A tryptophan on a strand, with a phenylalanine, an arginine and a series of loop residues nearby, marks the binding site on this mRNA interferase from Pseudomonadota. The binder is a nanobody of 113 residues, numbered sequentially along its chain rather than by an antibody scheme. All structures and binding changes are computational predictions, not measurements.

Target sequence: MKRGDIYWLDLDPTLGHEQSGFRPVVIVSATAFNLASKLPVVVPITNGGAFAERLGFAVSLKDAGLKTTGIIRCDQPRTVDIAQRHGKFIEALPESLLDEIMARVSVIFE

Starting nanobody: DVQLVESGGGLVQPGGSLRLSCAASESNANVNWQAWYRQGPGEQRELVAVIQSNGHTFYADSVKGRFTISRDNAKNMVYLLMSNLRPEDTAVYYCNRESGGPWGQGTQVTVSS

Predicted structure:
């Protein structure tokens, strides 16, 4: 489980405003942390919507040349056990997109 | 909200085939993926297949090689062709754009000898 890997998994159960359901997610936590903890931090990819765009937290995968489509929501990081959620690895993000995502995720903690 | 109507289910013998259809009340053109789910008796709903807007597909391991998801965006339709059906494929099948709902009534598939 490397930083920048995309998995499809079920985020349920969830409550309230938490992003729920089967969807792709991107690992944003460091690879060494993921291997040691088995609890990577991920951000979800949404099927549509533009609400996060007003705050600069959305990264679209349109025209990225990837298998995965949708909008990465950098404002919703979450710790998940990918293995116990039976997540399926799809592909890794290119480094340039990963850098863009990391810049946006970091804003939440500033 | 979009309404989704599933159809095409029925009773079939093991080894048989069915084609499920999903009609959407709104355009599929701006949707990044569409999916089929199923829920067996006493089980939780599980993902079966995904088709993404760029044509890439993803299947649950239990159905890979037997099921094919496809779409016709001009008709706002998504399909699931199920081949070589097994008793464990017995479930109510749902289509959705999001796994959180809204859900249609689904279509029952029963595989029994």
């Amino acid at each position: 489980m490397k930083r920048g890997d995309i998995y499809w998994l079920d985020l349920d159960p969830t409550l309230g405003h938490e992003q729920s359901g089967f969807r792709p997610v991107v690992i944003v936590s460091a690879t060494a942390f993921n291997l040691a903890s088995k609890l990577p931090v991920v951000v979800p990819i949404t099927n549509g919507g533009a609400f996060a765009e007003r705050l600069g937290f959305a990264v679209s995968l349109k025209d990225a040349g990837l298998k995965t489509t949708g909008i990465i929501r950098c404002d919703q990081p979450r710790t998940v056990d990918i293995a116990q959620r039976h997540g399926k690895f799809i592909e890794a993000l290119p480094e340039s997109l990963l850098d863009e995502i990391m810049a946006r995720v970091s804003v939440i903690f500033e | 909200d979009v309404q989704l109507v599933e159809s095409g289910g029925g009773l079939v013998q093991p080894g048989g085939s069915l084609r499920l259809s999903c009609a959407a009340s709104e355009s599929n053109a701006n949707v990044n993926w569409q999916a089929w789910y199923r829920q067996g008796p006493g089980e939780q709903r599980e993902l079966v297949a995904v088709i993404q807007s760029n044509g890439h597909t993803f299947y649950a391991d239990s159905v890979k090689g037997r099921f094919t998801i496809s779409r016709d965006n001009a008709k706002n339709m998504v399909y699931l062709l199920m081949s070589n059906l097994r008793p464990e494929d017995t479930a109510v099948y749902y289509c959705n754009r999001e796994s959180g709902g809204p859900w249609g009534q689904g279509t029952q598939v029963t595989v029994s000898s």

Each trial mutates the nanobody and is compared with the parent sequence, the best design up to that point.

## Trial 1: position 50

The mutation is valine 50 to tyrosine, in CDR2, where the valine rests against target Trp8. The variant is a poorer predicted binder. Tyr50 still meets Trp8, but binder Gln52 loses its hydrogen bond to the target's Lys67 backbone, suggesting that the larger ring displaces its neighbours.

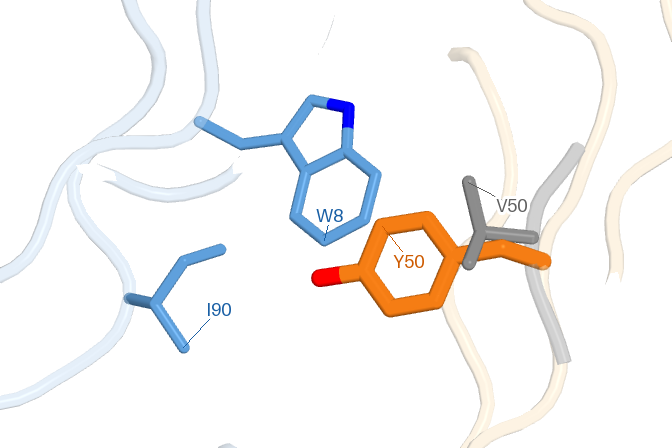
Valine 50 to tyrosine near target Trp8 and Ile90, with the old side chain gray, the new one orange and target residues blue. Dashes in these pictures mark polar contacts in a single prediction; the text follows the consensus of the predictions, so the two can differ.

## Trial 2: positions 32 and 33

Two CDR1 residues change: asparagine 32 to phenylalanine and tryptophan 33 to valine. Asn32 hydrogen-bonds to target Asn47, Thr69 and Gly70, while Trp33 touches target Trp8, Arg23, Pro24 and residues 45 to 47. The result is a large predicted loss. No reliable complex emerges, and either mutation could be responsible.

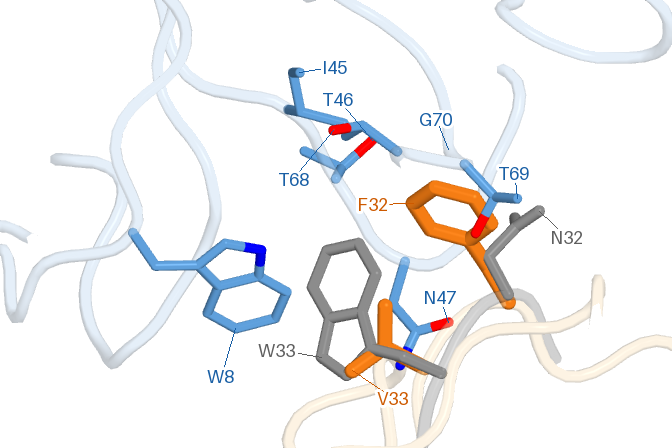
Asparagine 32 to phenylalanine and tryptophan 33 to valine, overlaid on the parent pose near target Trp8, Asn47 and Thr69.

## Trial 3: position 33

Tryptophan 33 to glycine removes the side chain reaching from target Trp8 to Asn47. This is expected to hurt greatly. The nanobody has no dependable placement, which suggests that the broad indole ring anchors it.

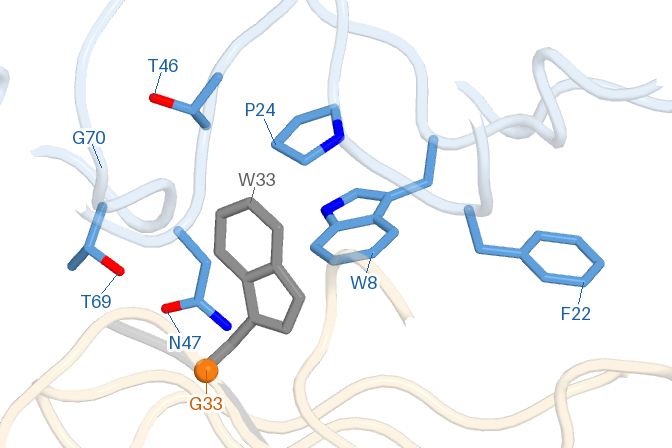
Tryptophan 33 to glycine, overlaid on the parent pose near target Trp8, Pro24 and Asn47.

## Trial 4: positions 32 and 33

Asparagine 32 to leucine and tryptophan 33 to tyrosine alter the pair that meets target Asn47. Together they are predicted to weaken binding. Leu32 touches the target without forming hydrogen bonds. Tyr33 keeps target Trp8 and Arg23 and bonds to the Phe22 backbone, but misses Pro24 and residues 45 to 47. A smaller aromatic ring may replace the indole only in part.

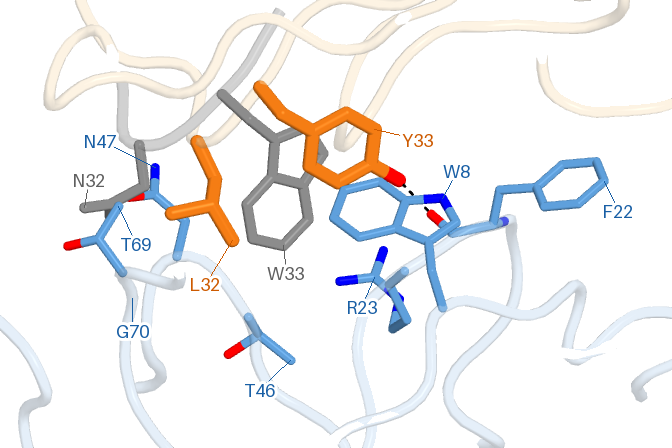
Asparagine 32 to leucine and tryptophan 33 to tyrosine, with target Trp8, Phe22, Arg23 and Asn47.

## Trial 5: position 33

Tryptophan 33 to aspartate puts a short acid where the indole touches target Trp8, Arg23 and Pro24. The variant is expected to be a much weaker binder. Its orientation is uncertain, and any attraction to Arg23 probably cannot repay the lost nonpolar surface.

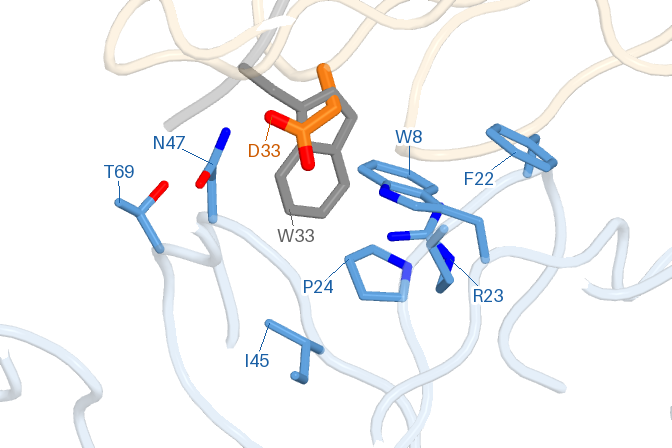
Tryptophan 33 to aspartate, with target Trp8, Arg23, Pro24 and Ile45.

## Trial 6: positions 32 and 56

Asparagine 32 to aspartate is paired with histidine 56 to tyrosine in CDR2. Asn32 bonds to target Asn47, Thr69 and Gly70, and His56 lies against target Lys67. The pair gives a predicted gain and enters the parent sequence. Asp32 keeps those bonds and adds one to the target's Gly48 backbone, binder Asn30 forms a backbone bond with target Gly49, and Tyr56 stays on Lys67. A carboxylate suits exposed backbone amides, although the tyrosine may also contribute.

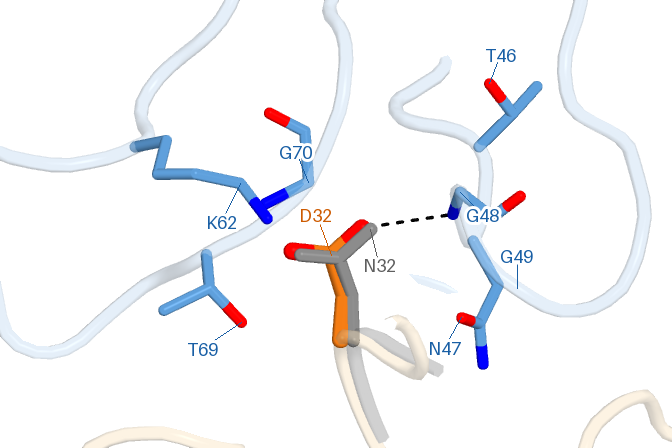
Asparagine 32 to aspartate, with target Asn47, Gly48, Thr69 and Gly70.

## Trial 7: positions 52 and 99

The mutations are glutamine 52 to leucine in CDR2 and serine 99 to glycine in CDR3. Gln52 hydrogen-bonds to target Lys67 and Thr69, and Ser99 to the target's Phe22 backbone. Predicted binding weakens sharply. No trustworthy pose remains, perhaps because two loops lose polar side chains at once.

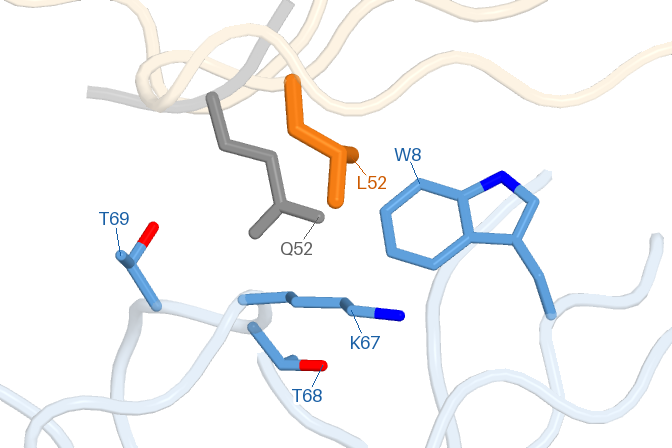
Glutamine 52 to leucine, with target Trp8, Lys67, Thr68 and Thr69.

## Trial 8: positions 50 and 97

Valine 50 to serine accompanies arginine 97 to glutamate in CDR3. Val50 touches target Trp8, and the Arg97 backbone bonds to target Asn47. This design is a poorer predicted binder. Both contacts survive, but binder Gln52 loses its bonds to the target backbone. Serine may cover Trp8 less well, or the charge reversal may be at fault.

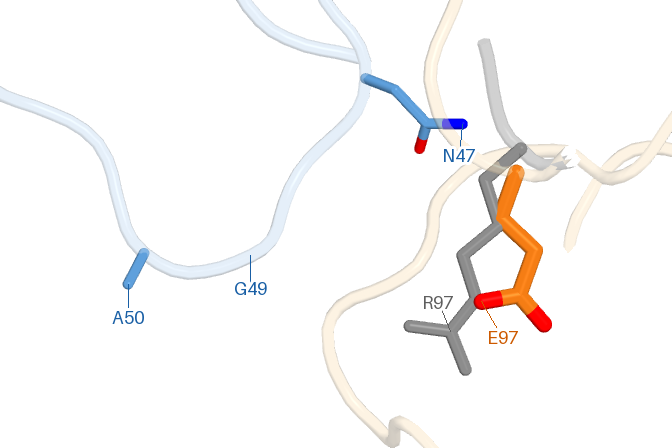
Arginine 97 to glutamate, with target Asn47, Gly49 and Ala50.

## Trial 9: positions 32 and 33

Aspartate 32 to asparagine and tryptophan 33 to isoleucine change the residues bonding to target Gly48 and covering target Pro24, respectively. A large predicted loss follows, with no credible complex. Since the starting design tolerates Asn32, isoleucine is the likelier cause: it is nonpolar but lacks the indole's reach.

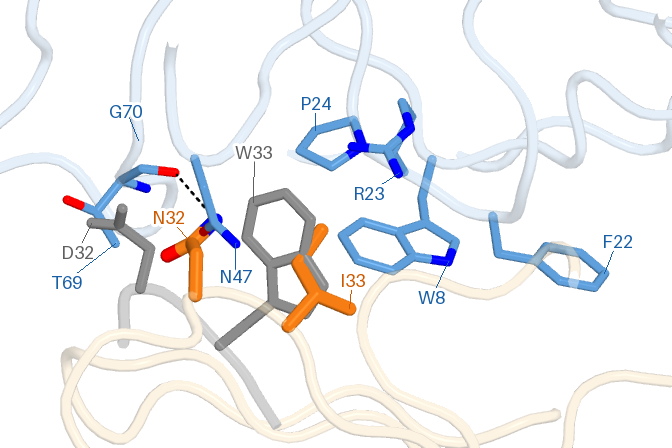
Tryptophan 33 to isoleucine and aspartate 32 to asparagine, with target Trp8, Pro24, Asn47 and Gly70.

## Trial 10: positions 32 and 58

This trial combines aspartate 32 to leucine with phenylalanine 58 to isoleucine in CDR2. Asp32 bonds to the target's Gly48 and Gly70 backbones, and Phe58 touches target Trp8, Lys88 and Ile90. The combination is expected to hurt. Ile58 keeps the same partners, whereas Leu32 makes no hydrogen bonds and binder Trp33 slips off target Ile45 and Thr46. That points toward position 32, though it is not tested alone.

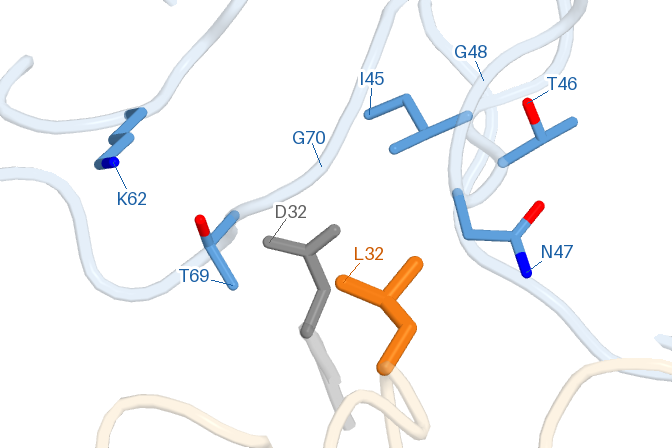
Aspartate 32 to leucine, with target Thr46, Asn47, Gly48, Thr69 and Gly70.

## Trial 11: position 99

Serine 99 to tyrosine enlarges a residue that touches target Gly21 and bonds to the Phe22 backbone. The mutation is predicted to weaken binding. Tyr99 only grazes target Asn47 and Gly48, so the ring seems too large for the serine's niche.

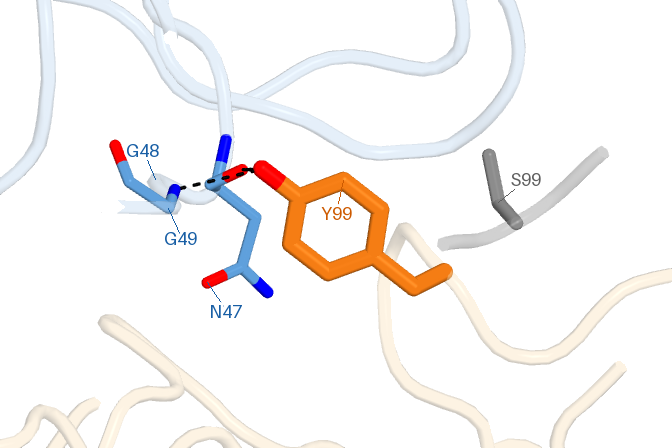
Serine 99 to tyrosine, with the old binder overlaid on the new pose near target Asn47, Gly48 and Gly49.

## Trial 12: positions 54 and 58

CDR2 receives asparagine 54 to aspartate and phenylalanine 58 to glutamine. Asn54 bonds to the target backbone at Leu66 and Lys67, while Phe58 lies against target Trp8, Lys88 and Ile90. The variant is a far poorer predicted binder and cannot be placed reliably. Aspartate may lack a needed hydrogen-bond donor, and glutamine may suit the nonpolar patch badly.

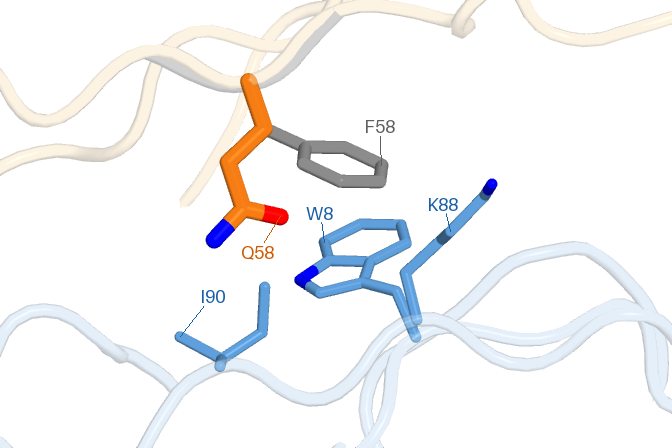
Phenylalanine 58 to glutamine, overlaid on the parent pose near target Trp8, Lys88 and Ile90.

## Trial 13: position 54

Asparagine 54 to serine shortens the side chain that bonds to target Leu66 and Lys67. It is predicted to strengthen binding and joins the parent sequence. Ser54 keeps the Lys67 backbone bond and sits against that residue, while binder Tyr56 now reaches target Ile90. Several hydrogen bonds disappear, so the gain may come from a closer fit of CDR2.

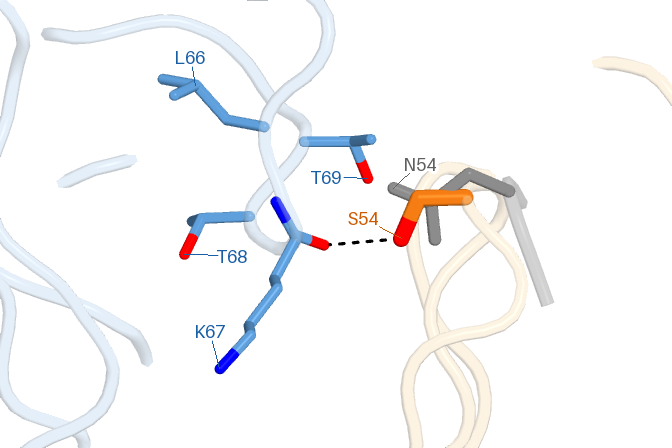
Asparagine 54 to serine, with target Leu66, Lys67, Thr68 and Thr69.

## Trial 14: positions 32 and 50

Aspartate 32 to asparagine comes with valine 50 to tyrosine. Asp32 bonds to the target's Gly48 and Gly70 backbones, and Val50 touches target Trp8. The design is expected to be a much weaker binder. Asn32 loses the Gly48 bond but adds one to target Thr69, and Tyr50 gains one to Trp8. These contacts do not explain the size of the loss, although Tyr50 is also unfavorable in trial 1.

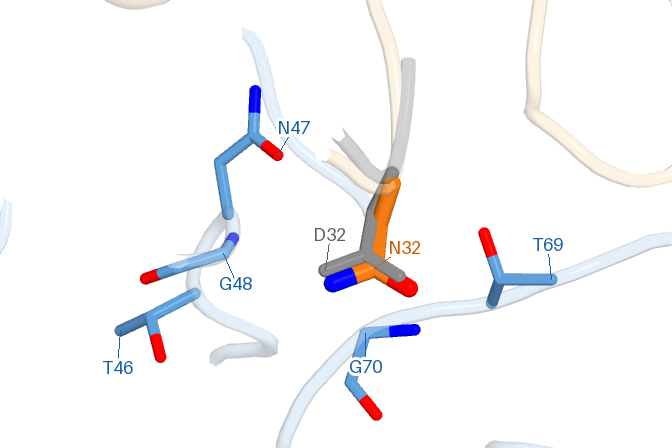
Aspartate 32 to asparagine, with target Asn47, Gly48, Thr69 and Gly70.

## Trial 15: positions 32 and 54

Aspartate 32 to arginine and serine 54 to tyrosine replace short residues that bond to the target backbone at Gly48, Gly70 and Lys67. The predicted loss is large. No dependable binding mode appears, plausibly because of the added bulk or the reversed charge.

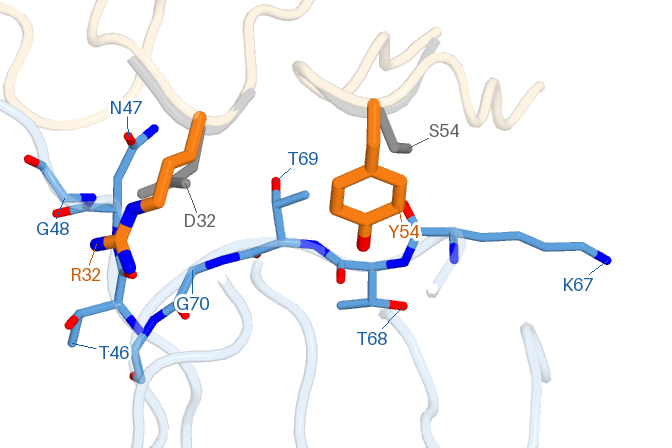
Aspartate 32 to arginine and serine 54 to tyrosine, overlaid on the parent pose near target Gly48, Lys67 and Gly70.

## Trial 16: position 98

Glutamate 98 to methionine changes the CDR3 residue that forms a salt bridge with target Arg23. This is expected to hurt severely. Met98 touches target Trp8 and Phe22 and bonds to Arg23 through its own backbone, but binder Trp33 leaves Trp8 and Asp32 loses its bond to target Gly70. New nonpolar contact apparently cannot offset the missing charge pair and the disturbed CDR1.

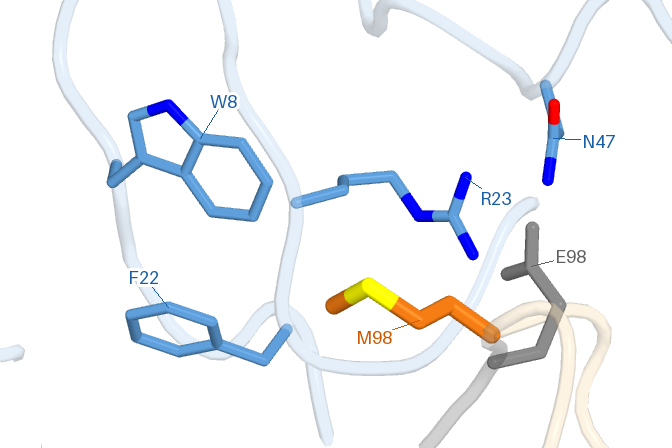
Glutamate 98 to methionine, with target Trp8, Phe22, Arg23 and Asn47.

## Trial 17: positions 52 and 58

The mutations are glutamine 52 to phenylalanine and phenylalanine 58 to isoleucine. Gln52 now bonds only to the target's Thr69 backbone, and Phe58 touches target Trp8, Lys88 and Ile90. The variant is a better predicted binder, and both mutations are kept. Phe52 settles against target Trp8, Pro24 and Thr68, Ile58 retains Trp8 and Ile90, and binder framework residue Leu47 also reaches Trp8. Fuller nonpolar cover of that tryptophan probably outweighs the lost bond, though neither mutation is isolated.

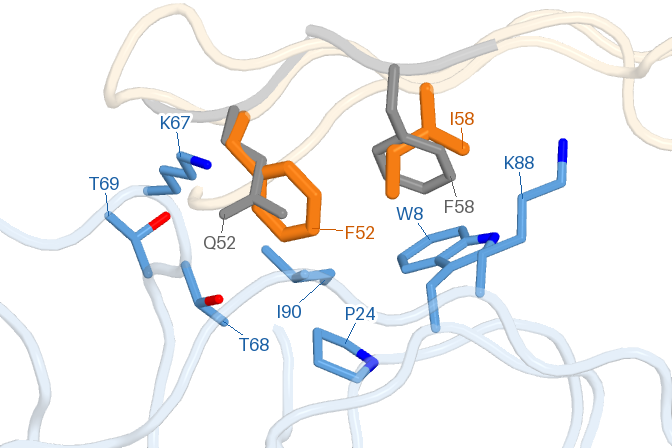
Glutamine 52 to phenylalanine and phenylalanine 58 to isoleucine, with target Trp8, Pro24, Thr68 and Ile90.

## The resulting design

The best design carries Asp32, Phe52, Ser54, Tyr56 and Ile58. It is expected to be a much stronger binder than the starting nanobody, and its interface is modelled with confidence.

Final nanobody: DVQLVESGGGLVQPGGSLRLSCAASESNANVDWQAWYRQGPGEQRELVAVIFSSGYTIYADSVKGRFTISRDNAKNMVYLLMSNLRPEDTAVYYCNRESGGPWGQGTQVTVSS

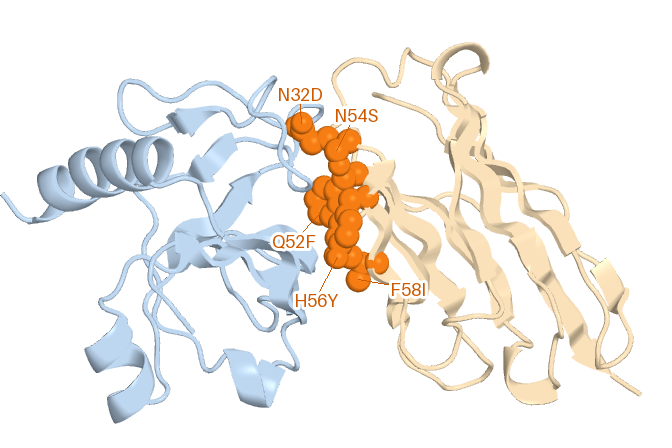
The whole final complex, with the target pale blue, the binder pale orange and side chains that differ from the start as orange spheres.

## What the predictions favor

The predictions favor nonpolar cover for target Trp8, Pro24 and Ile90, bordered by specific polar contacts. Binder Trp33 is central, and every variant replacing it fares worse. Val50, Phe52 and Ile58 complete the cover of Trp8, while Tyr56 lies against target Lys67 and Ile90.

At the edges, short polar binder residues are preferred for the target backbone: Asp32 for Gly48 and Gly70, Ser54 for Lys67, and Ser99 for Phe22. Binder Glu98 should keep its charge opposite target Arg23. Binder Asp61 also pairs with target Lys88, though no trial tests it.

The clearest changes to avoid are shrinking Trp33, replacing Glu98 with a nonpolar residue, and placing tyrosine at 50 or 99. Bulky or nonpolar residues at 32, tyrosine or aspartate at 54 and glutamine at 58 also look unfavorable, but that evidence comes only from paired mutations.